Client: The target is the DUF4911 domain-containing protein from Desulfobulbaceae.

Target sequence: MVHDDLCEFCFRIRPERISLFRFILEGYDGLATLSTLDARKGYVKTLVPKSRVGEFLPLMASISALLKK

Starting nanobody sequence: QVQLQESGGGSVQAGGSLTLSCAASGYKDRSYYSGWFRQAPGKENEGVAAIDVSDGSTTYADSVKGRFTISRDNAKDTVYLRMNSLKPEDTAIYYCASVYQDEEEPVNDLYWGQGTQVTVSS

Here is the predicted structure of the unmutated complex.
């Protein structure tokens, strides 16, 4: 694999939506790896290949309300 | 709280040019990432261009490479999309999006605007 730098984006979402967020991201092969930083507060970290940030941001815009409410 | 406002959309003939602007208002530190995405009728959102504010590196969708240029004015926190050699297939609502570091929490905040229409007639 050609090296592709990873960008880090951290979000606060509803704790009960973390599994939903992971499930959505897994549907986009290789788009993002999700880690939980603080399950109680709903802090999560996503690592996104720099070349795919343009794809990632519009996805986040489309699902943001689902994850935060 | 940040609000993003797109401007510069309109109707042009194929082969024409437009420059879109995305101005941020509200008190925030400088954004970390900014980008443009678009949605044509009946289609999914498509990422168009993005810029990493820290090093100025840019990425583009294959469909716009060589025709579109993203740039940013750091002093004004304004992002531009210069669109040349426009095609009817570029017709869409264009949205800007920006990522900021939250002032109180160790997380990022993602904002996007209401969009600006670009229509390219053949």
């Amino acid at each position: 694999m050609v090296h592709d730098d990873l960008c880090e984006f951290c979000f606060r979402i509803r704790p009960e939506r973390i599994s939903l967020f992971r499930f959505i991201l897994e549907g986009y092969d290789g788009l993002a790896t999700l880690s939980t930083l603080d399950a109680r507060k709903g802090y999560v970290k996503t690592l996104v290949p720099k070349s795919r940030v343009g794809e990632f941001l519009p996805l986040m815009a489309s699902i943001s309300a689902l994850l935060k409410k | 709280q940040v609000q993003l406002q797109e401007s510069g959309g309109g109707s042009v003939q194929a082969g024409g040019s437009l420059t879109l602007s995305c101005a941020a208002s509200g008190y925030k530190d400088r954004s970390y990432y900014s980008g443009w995405f678009r949605q044509a009728p009946g289609k999914e959102n498509e990422g168009v261009a993005a810029i990493d504010v820290s090093d100025g590196s840019t990425t583009y969708a294959d469909s716009v490479k060589g025709r579109f240029t993203i740039s940013r004015d750091n002093a004004k926190d304004t992002v531009y999309l210069r669109m040349n050699s426009l095609k009817p297939e570029d017709t869409a609502i264009y949205y800007c999006a920006s990522v900021y570091q939250d002032e109180e929490e160790p997380v990022n905040d993602l904002y996007w605007g209401q969009g600006t229409q670009v229509t390219v007639s053949s």

Consultant: Every structure and every gain, loss or tie discussed here is computed rather than measured.

Client: Numbering sequentially along each chain, the first step edits binder Val107 to Met and Asn108 to Trp. How should this variant rank against the start?

Consultant: Far below it in predicted binding. In the starting CDR3 loop, Val107 nestles against target Cys10, Phe11, Arg12 and Tyr43, while binder Asn108 hydrogen bonds to the backbone of target Cys10. The larger side chains may crowd this strand, but no reliable complex emerges to show it. The start remains the working design.

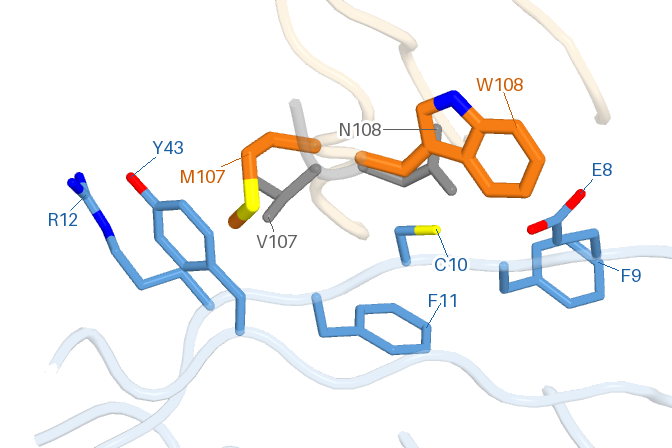
Binder Val107 to Met and Asn108 to Trp near target Cys10, Phe11, Arg12 and Tyr43, with old side chains gray, new ones orange and target residues blue. The close-ups each come from a single predicted structure, whose polar contacts are dashed; only those that persist from model to model count as bonds in the text.

Client: Does the Ser57 to Tyr variant hold the target more tightly?

Consultant: Seemingly yes, by prediction. In CDR2, Ser57 hydrogen bonds to target Lys50. Tyrosine rests against that lysine instead, and binder Thr59 gains contact with target Ser51. A ring can cover the hydrocarbon stem of a lysine, which plausibly outweighs the lost bond. Tyr57 joins the working design.

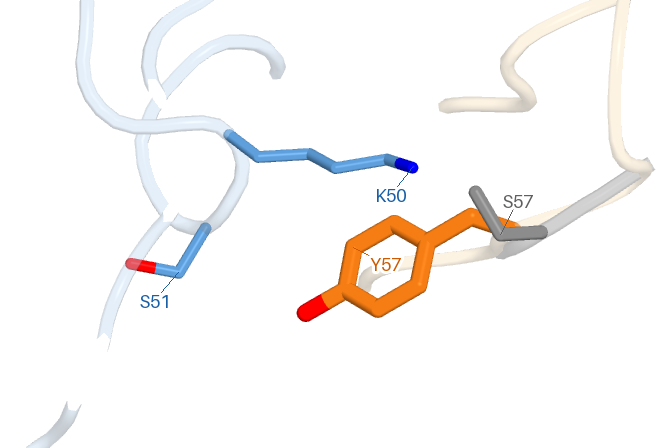
Binder Ser57 to Tyr beside target Lys50 and Ser51.

Client: Tell me whether Pro106 to Ala with Leu110 to Asp affects binding.

Consultant: It seems to: predicted binding weakens sharply. In CDR3, Pro106 leans on target Tyr43, whereas alanine only grazes target Cys10. Binder position 110 trades packing against target Met60 for a salt bridge to target Lys68, and other CDR3 contacts with target Leu57, Tyr43 and Arg12 disappear. The new charge pair apparently cannot repay the lost packing, and neither edit is kept.

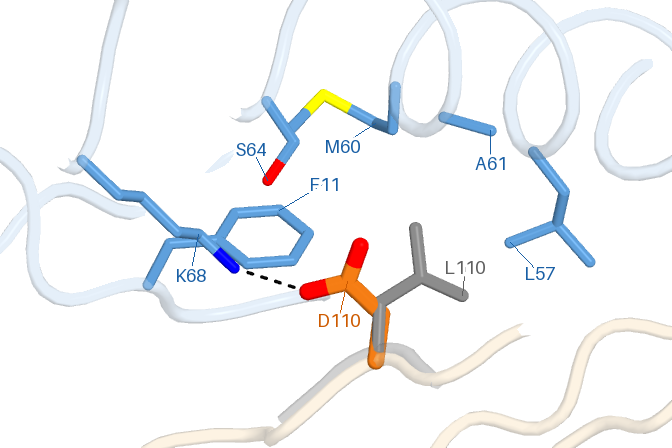
Binder Leu110 to Asp among target Met60, Ala61, Ser64 and Lys68.

Client: Where does Asn108 to Ile with Leu110 to Val rank against the working design?

Consultant: Far below it, as modelled. Isoleucine has no polar side chain to offer the backbone of target Cys10, and valine has less reach than the leucine lying against target Met60. Either could matter, but without a dependable bound arrangement the cause stays open. Both are dropped.

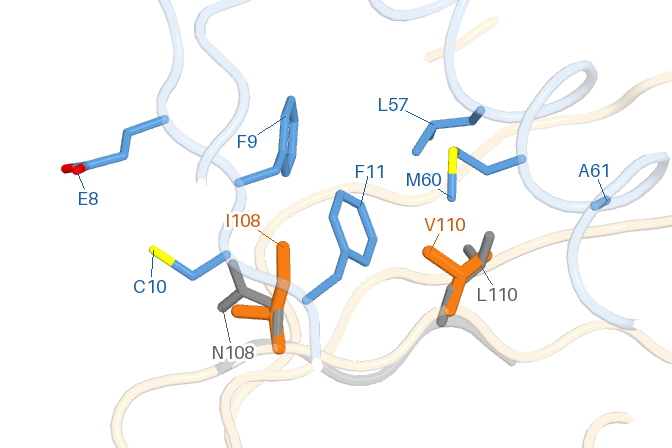
Binder Asn108 to Ile and Leu110 to Val near target Cys10, Phe11 and Met60.

Client: Does Val107 to Tyr with Leu110 to Val give a tighter hold?

Consultant: Seemingly not; the predicted grip loosens greatly. A large ring replaces the compact valine beside target Phe11 and Tyr43, and the side chain facing target Met60 shortens. The binder cannot be placed with confidence, so there are no new contacts to interpret. The working design stands.

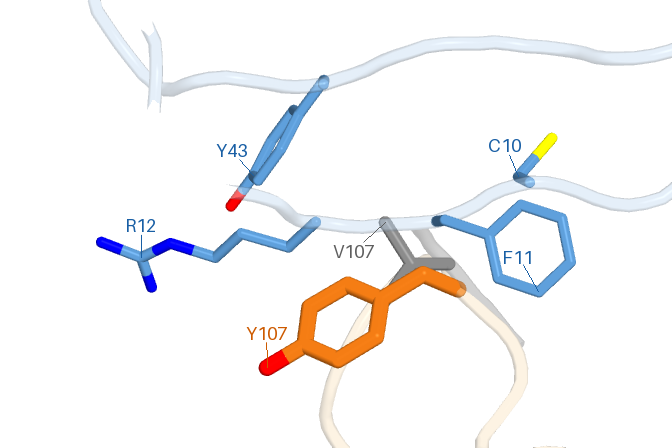
Binder Val107 to Tyr near target Cys10, Phe11, Arg12 and Tyr43.

Client: Tell me whether the next step, Tyr33 to Trp with Asn108 to Asp, affects binding.

Consultant: It seems to: computed binding improves. In CDR1, Tyr33 touches target Phe9 and Val53, and tryptophan keeps both while also reaching target Cys7 and Lys50. Binder Asp108 preserves the hydrogen bonds asparagine makes to the backbone of target Cys10. Meanwhile binder Tyr57 settles against target Ser51, and binder Thr59 bonds to that serine's backbone. The broader ring may cover this largely nonpolar patch better, though the two edits cannot be credited separately. Both carry forward.

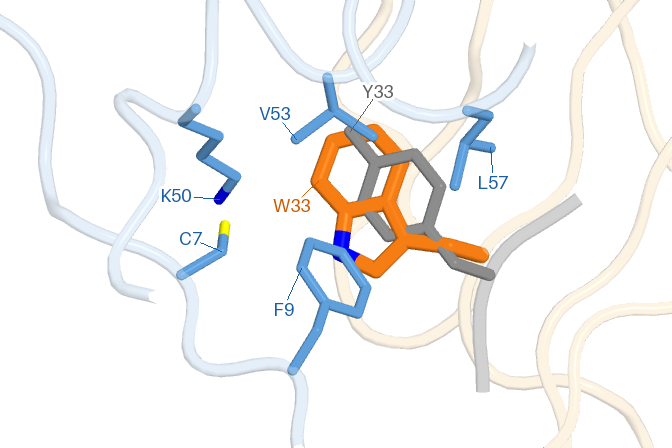
Binder Tyr33 to Trp among target Cys7, Phe9, Lys50 and Val53.

Client: How should Val99 to Ile be ranked?

Consultant: Level with the working design in predicted binding. Either side chain at this CDR3 position meets target Phe9 and Leu57. The extra carbon finds no new partner, which may explain the tie. Val99 stays.

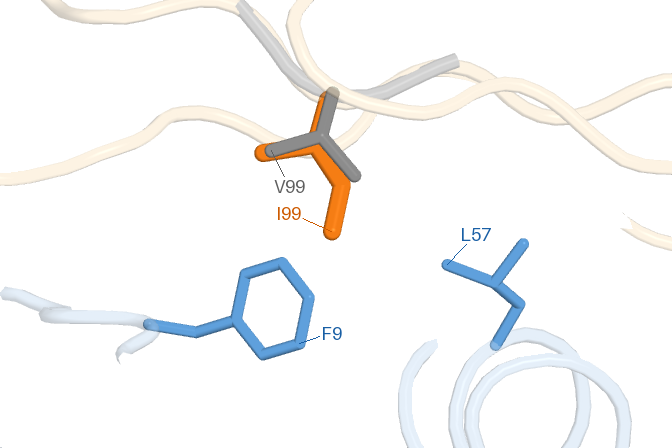
Binder Val99 to Ile beside target Phe9 and Leu57.

Client: Does the binder hold on more tightly with Trp33 to Asp and Leu110 to Val?

Consultant: Seemingly not; its modelled grip is far looser, and no convincing complex forms. Aspartate puts a small, charged group where tryptophan covers target Cys7, Phe9, Lys50 and Val53, probably a poor exchange on such a greasy surface. Yet binder Leu110, now against target Met60 and Ala61, is shortened too, so the blame may be shared. Neither edit is retained.

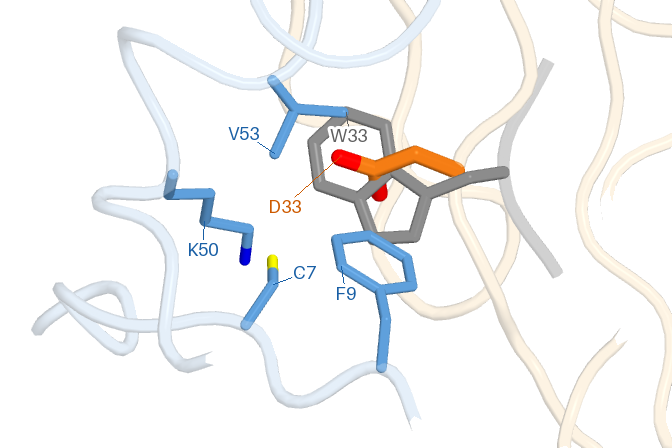
Binder Trp33 to Asp near target Cys7, Phe9, Lys50 and Val53.

Client: Tell me whether Tyr57 to Ser with Val107 to Ile makes a difference.

Consultant: It seems to: expected binding falls steeply. Serine recovers its hydrogen bond to target Lys50 but gives up the ring's packing on target Lys50 and Ser51, and binder Thr59 loses its bond to the Ser51 backbone. Binder Ile107 has the same neighbors as valine. The visible losses lie in CDR2, although a poorer fit of isoleucine cannot be excluded. Tyr57 and Val107 remain.

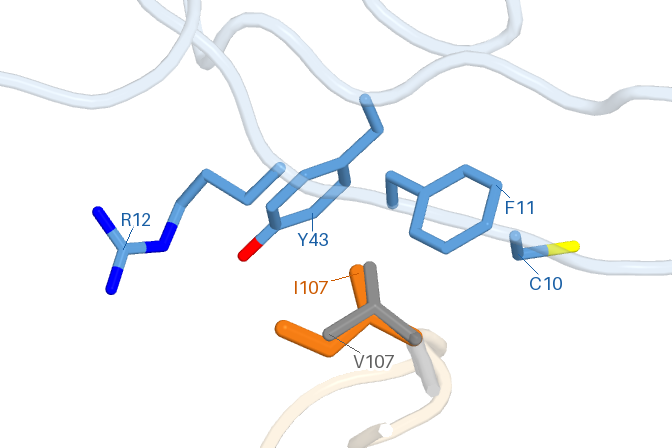
Binder Val107 to Ile beside target Cys10, Phe11, Arg12 and Tyr43.

Client: How does Tyr57 to Phe with Asp108 to Ala rank?

Consultant: Below the working design, by prediction. Phenylalanine still lies against target Lys50 and Ser51. Alanine keeps the main-chain bond to target Cys10 but cannot supply the side-chain one. Binder Glu105 also loses its salt bridge to target Arg12 and its packing on target Tyr43, and binder Val99 leaves target Leu57. New contacts, from binder Tyr32 to target Glu8 and binder Ala50 to target Val53, apparently do not compensate. This suggests a less well seated CDR3, and the pair is set aside.

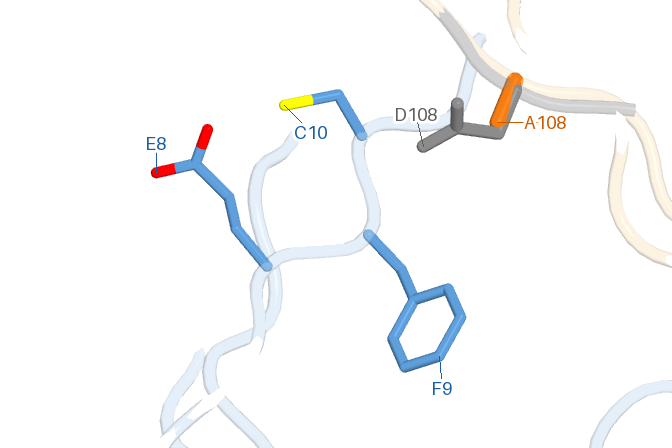
Binder Asp108 to Ala beside target Glu8, Phe9 and Cys10.

Client: Does Asp52 to Glu with Thr59 to Val tighten the hold?

Consultant: Seemingly not; the computed grip stays similar. In CDR2, glutamate keeps the salt bridge to target Lys50 without aspartate's packing. Valine still touches target Ser51 but has no hydroxyl to bond to its backbone, and binder Tyr57 slips off that serine. These finer contacts appear dispensable in this combination. The working design is unchanged.

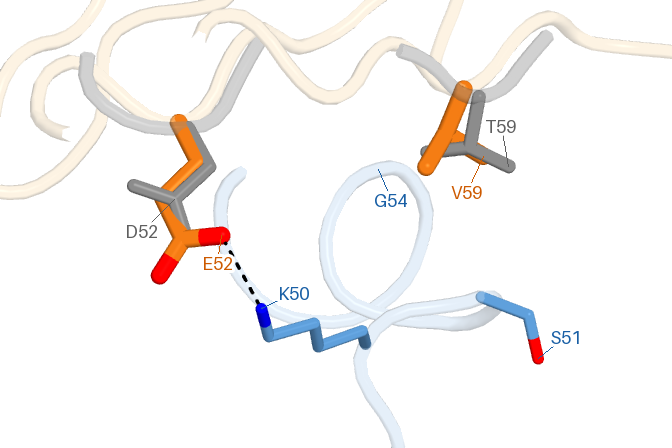
Binder Asp52 to Glu and Thr59 to Val near target Lys50, Ser51 and Gly54.

Client: Tell me whether Tyr32 to Arg with Val99 to Ile affects binding.

Consultant: It seems to: predicted binding improves. In CDR1, Tyr32 rests on target Phe9, and arginine keeps that contact while adding a hydrogen bond to the backbone of target Glu8. Binder Ile99 meets target Phe9 and Leu57, as valine does. Since Val99 to Ile alone is neutral, arginine probably drives the gain, with its long stem suited to packing and its tip to hydrogen bonding, though the edits could cooperate. Both enter the working design.

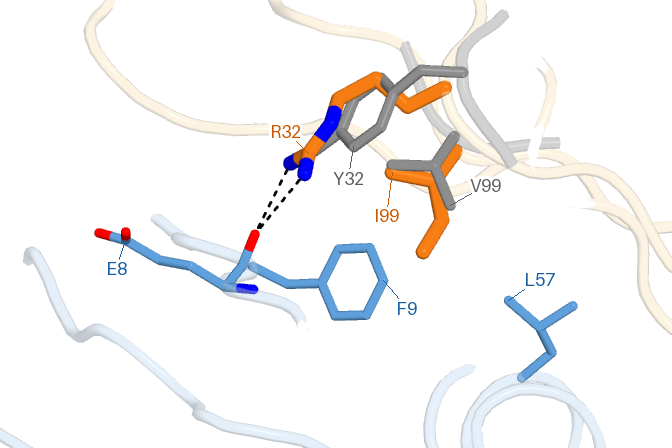
Binder Tyr32 to Arg and Val99 to Ile beside target Glu8, Phe9 and Leu57.

Client: Where should Tyr57 to Gly be ranked?

Consultant: Far below the working design in modelled binding. The ring's contacts with target Lys50 and Ser51 vanish, and glycine makes no lasting replacement. Binder Asp52 also stops packing against target Lys50, and binder Thr59 loses its hydrogen bond to target Ser51. As a lone edit, this suggests that the ring both covers the target loop and supports its CDR2 neighbors. Tyr57 stays.

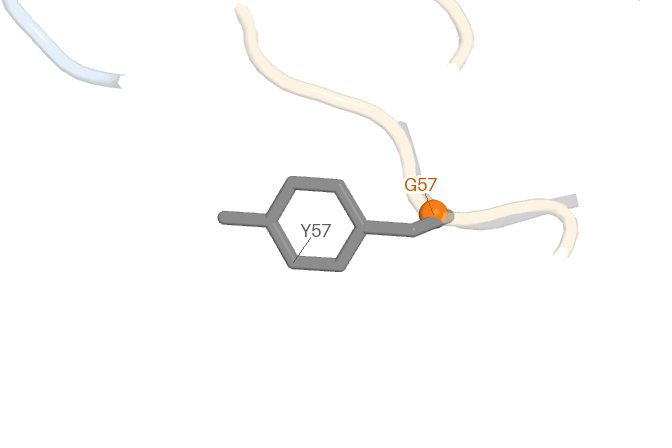
Binder Tyr57 to Gly, with the old binder laid onto the new pose and no target residue close enough to draw.

Client: Does a variant with Glu105 to Tyr and Asp108 to Gly hold on more tightly?

Consultant: Seemingly not; its predicted grip is much weaker. In CDR3, Glu105 forms a salt bridge with target Arg12 and a hydrogen bond with target Tyr43, while tyrosine merely leans on the latter. Glycine retains only the main-chain bond to target Cys10. Binder Pro106 leaves target Tyr43, although binder Asp109 pairs with target Lys68. Lost polar contacts and a floppier loop could both contribute. Neither edit is kept.

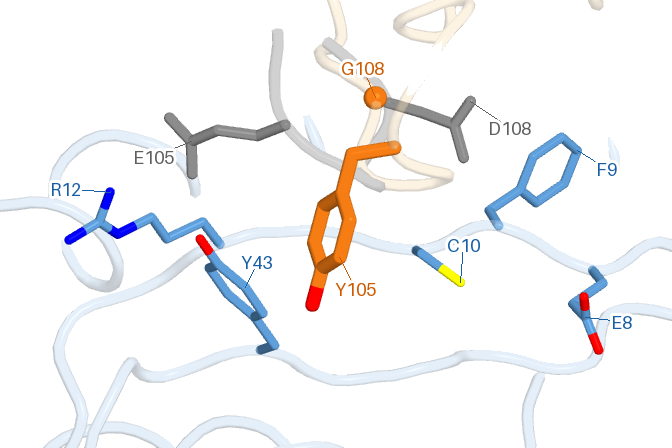
Binder Glu105 to Tyr and Asp108 to Gly near target Cys10, Arg12 and Tyr43.

Client: Tell me whether Asp55 to Gln affects binding.

Consultant: It doesn't appear to in the predictions. This CDR2 aspartate forms a salt bridge with target Lys50, whereas glutamine finds no consistent partner. Binder Asp52 loses its packing on the lysine but keeps its own salt bridge, which may make a second acid unnecessary. Binder Ala50 also gains contact with target Val53. The working design retains Asp55.

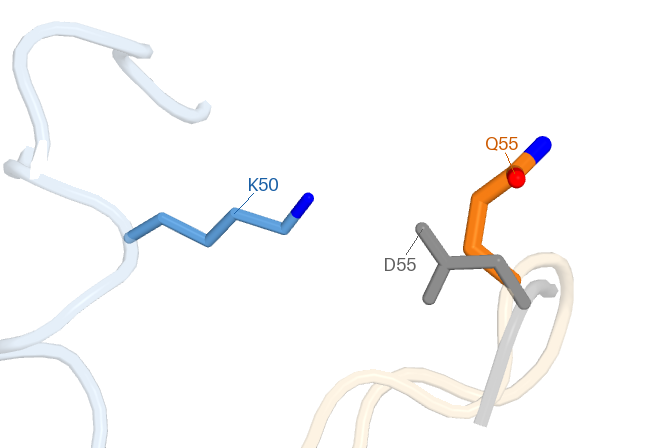
Binder Asp55 to Gln near target Lys50.

Client: How should the step combining Val107 to Tyr and Asp108 to Ile be ranked?

Consultant: Below the working design in computed binding. Tyrosine keeps valine's contacts with target Cys10, Phe11 and Tyr43 but misses Arg12. Isoleucine preserves the main-chain bond to target Cys10 and exchanges the side-chain bond for packing on target Phe9 and Phe11. Binder framework residue Trp112 also loses target Ser64. Added bulk seems a poor substitute for the existing fit, so both edits are discarded.

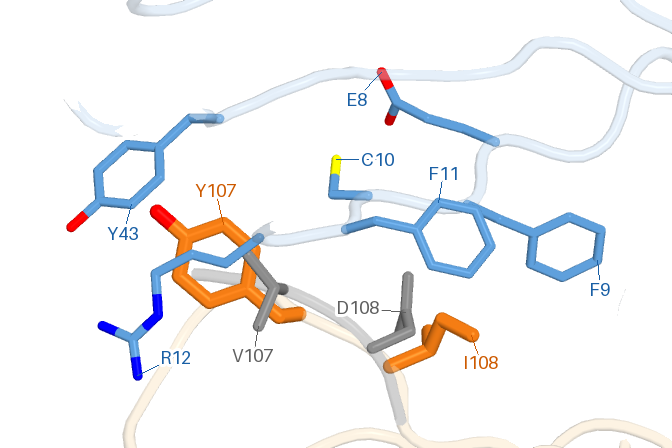
Binder Val107 to Tyr and Asp108 to Ile near target Phe9, Cys10, Phe11, Arg12 and Tyr43.

Client: Is the hold tighter with Asp108 to Ser and Leu110 to Val?

Consultant: Seemingly not; the expected grip loosens. Serine, though polar, makes only the main-chain bond to target Cys10. Valine touches target Phe11 and Met60, where leucine touches Met60 and Ala61. Binder Pro106 and Val107 lose target Tyr43 and Cys10 respectively, while binder Asp109 gains a salt bridge to target Lys68. The shorter side chains may let CDR3 shift unfavorably. Neither carries forward.

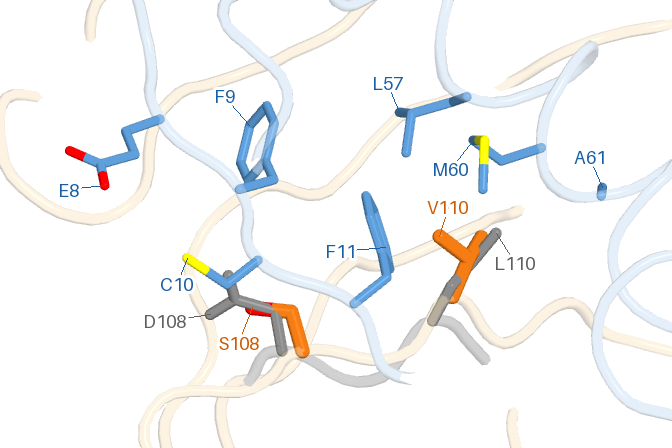
Binder Asp108 to Ser and Leu110 to Val near target Cys10, Phe11, Met60 and Ala61.

Client: Tell me whether Pro106 to Asn changes binding.

Consultant: It doesn't appear to, as modelled. Proline's contact with target Tyr43 goes and asparagine just brushes target Cys10, while binder Asp108 gains packing against target Phe9. The proline contact therefore looks replaceable, but with no gain, Pro106 stays.

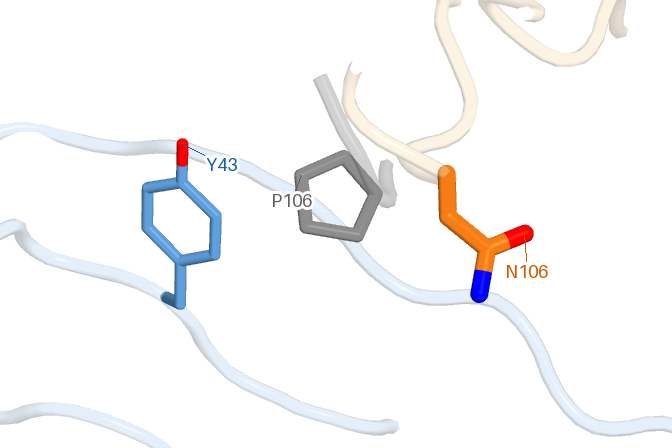
Binder Pro106 to Asn near target Tyr43.

Client: Which design comes out best overall?

Consultant: The working design carrying Tyr32 to Arg, Tyr33 to Trp, Ser57 to Tyr, Val99 to Ile and Asn108 to Asp. It is predicted to bind far better than the start, with a confidently modelled interface.

Its sequence is: QVQLQESGGGSVQAGGSLTLSCAASGYKDRSRWSGWFRQAPGKENEGVAAIDVSDGYTTYADSVKGRFTISRDNAKDTVYLRMNSLKPEDTAIYYCASIYQDEEEPVDDLYWGQGTQVTVSS

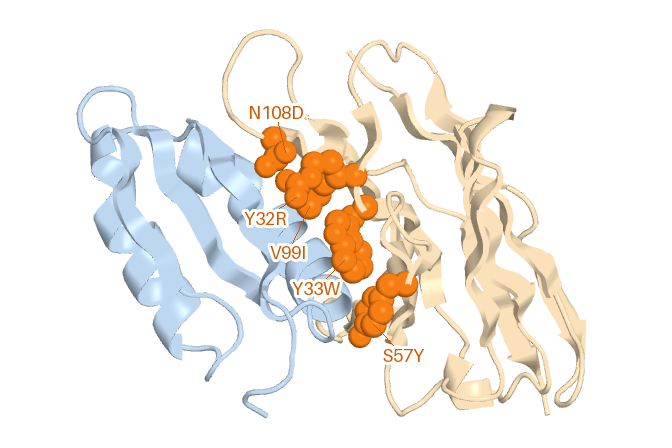
The whole final complex, with the target pale blue, the binder pale orange and side chains that differ from the start as orange spheres.

Client: What does this target want from a binder?

Consultant: Around target Phe9, Val53 and Leu57, the predictions favor nonpolar cover: a broad ring such as tryptophan at binder position 33, and valine or isoleucine at 99. Arginine at 32 adds a bond to the backbone of target Glu8. At target Lys50 and Ser51, they favor an aromatic residue at binder position 57, the preference best supported by single edits, with an acid nearby at 52.

Along the target strand from Cys10 to Arg12, they favor binder Glu105 for the charge pair, a compact Val107, and an Asp108 that bonds to the target backbone through both main chain and side chain, as asparagine also does. Against the target helix, the favored design keeps Leu110 on target Met60 and Ala61, flanked by binder framework residues Phe37 and Trp112, which are untested.

The predictions argue against a small residue at binder position 57, aspartate at 33 or 110, extra bulk at 107, shortening 110, and losing the polar contacts at 105 and 108. Apart from position 57, those warnings rest on paired edits, so individual blame is uncertain. Variants that gain a salt bridge to target Lys68 while shedding packing all fare worse, whereas binder positions 55 and 106 appear to leave room for change.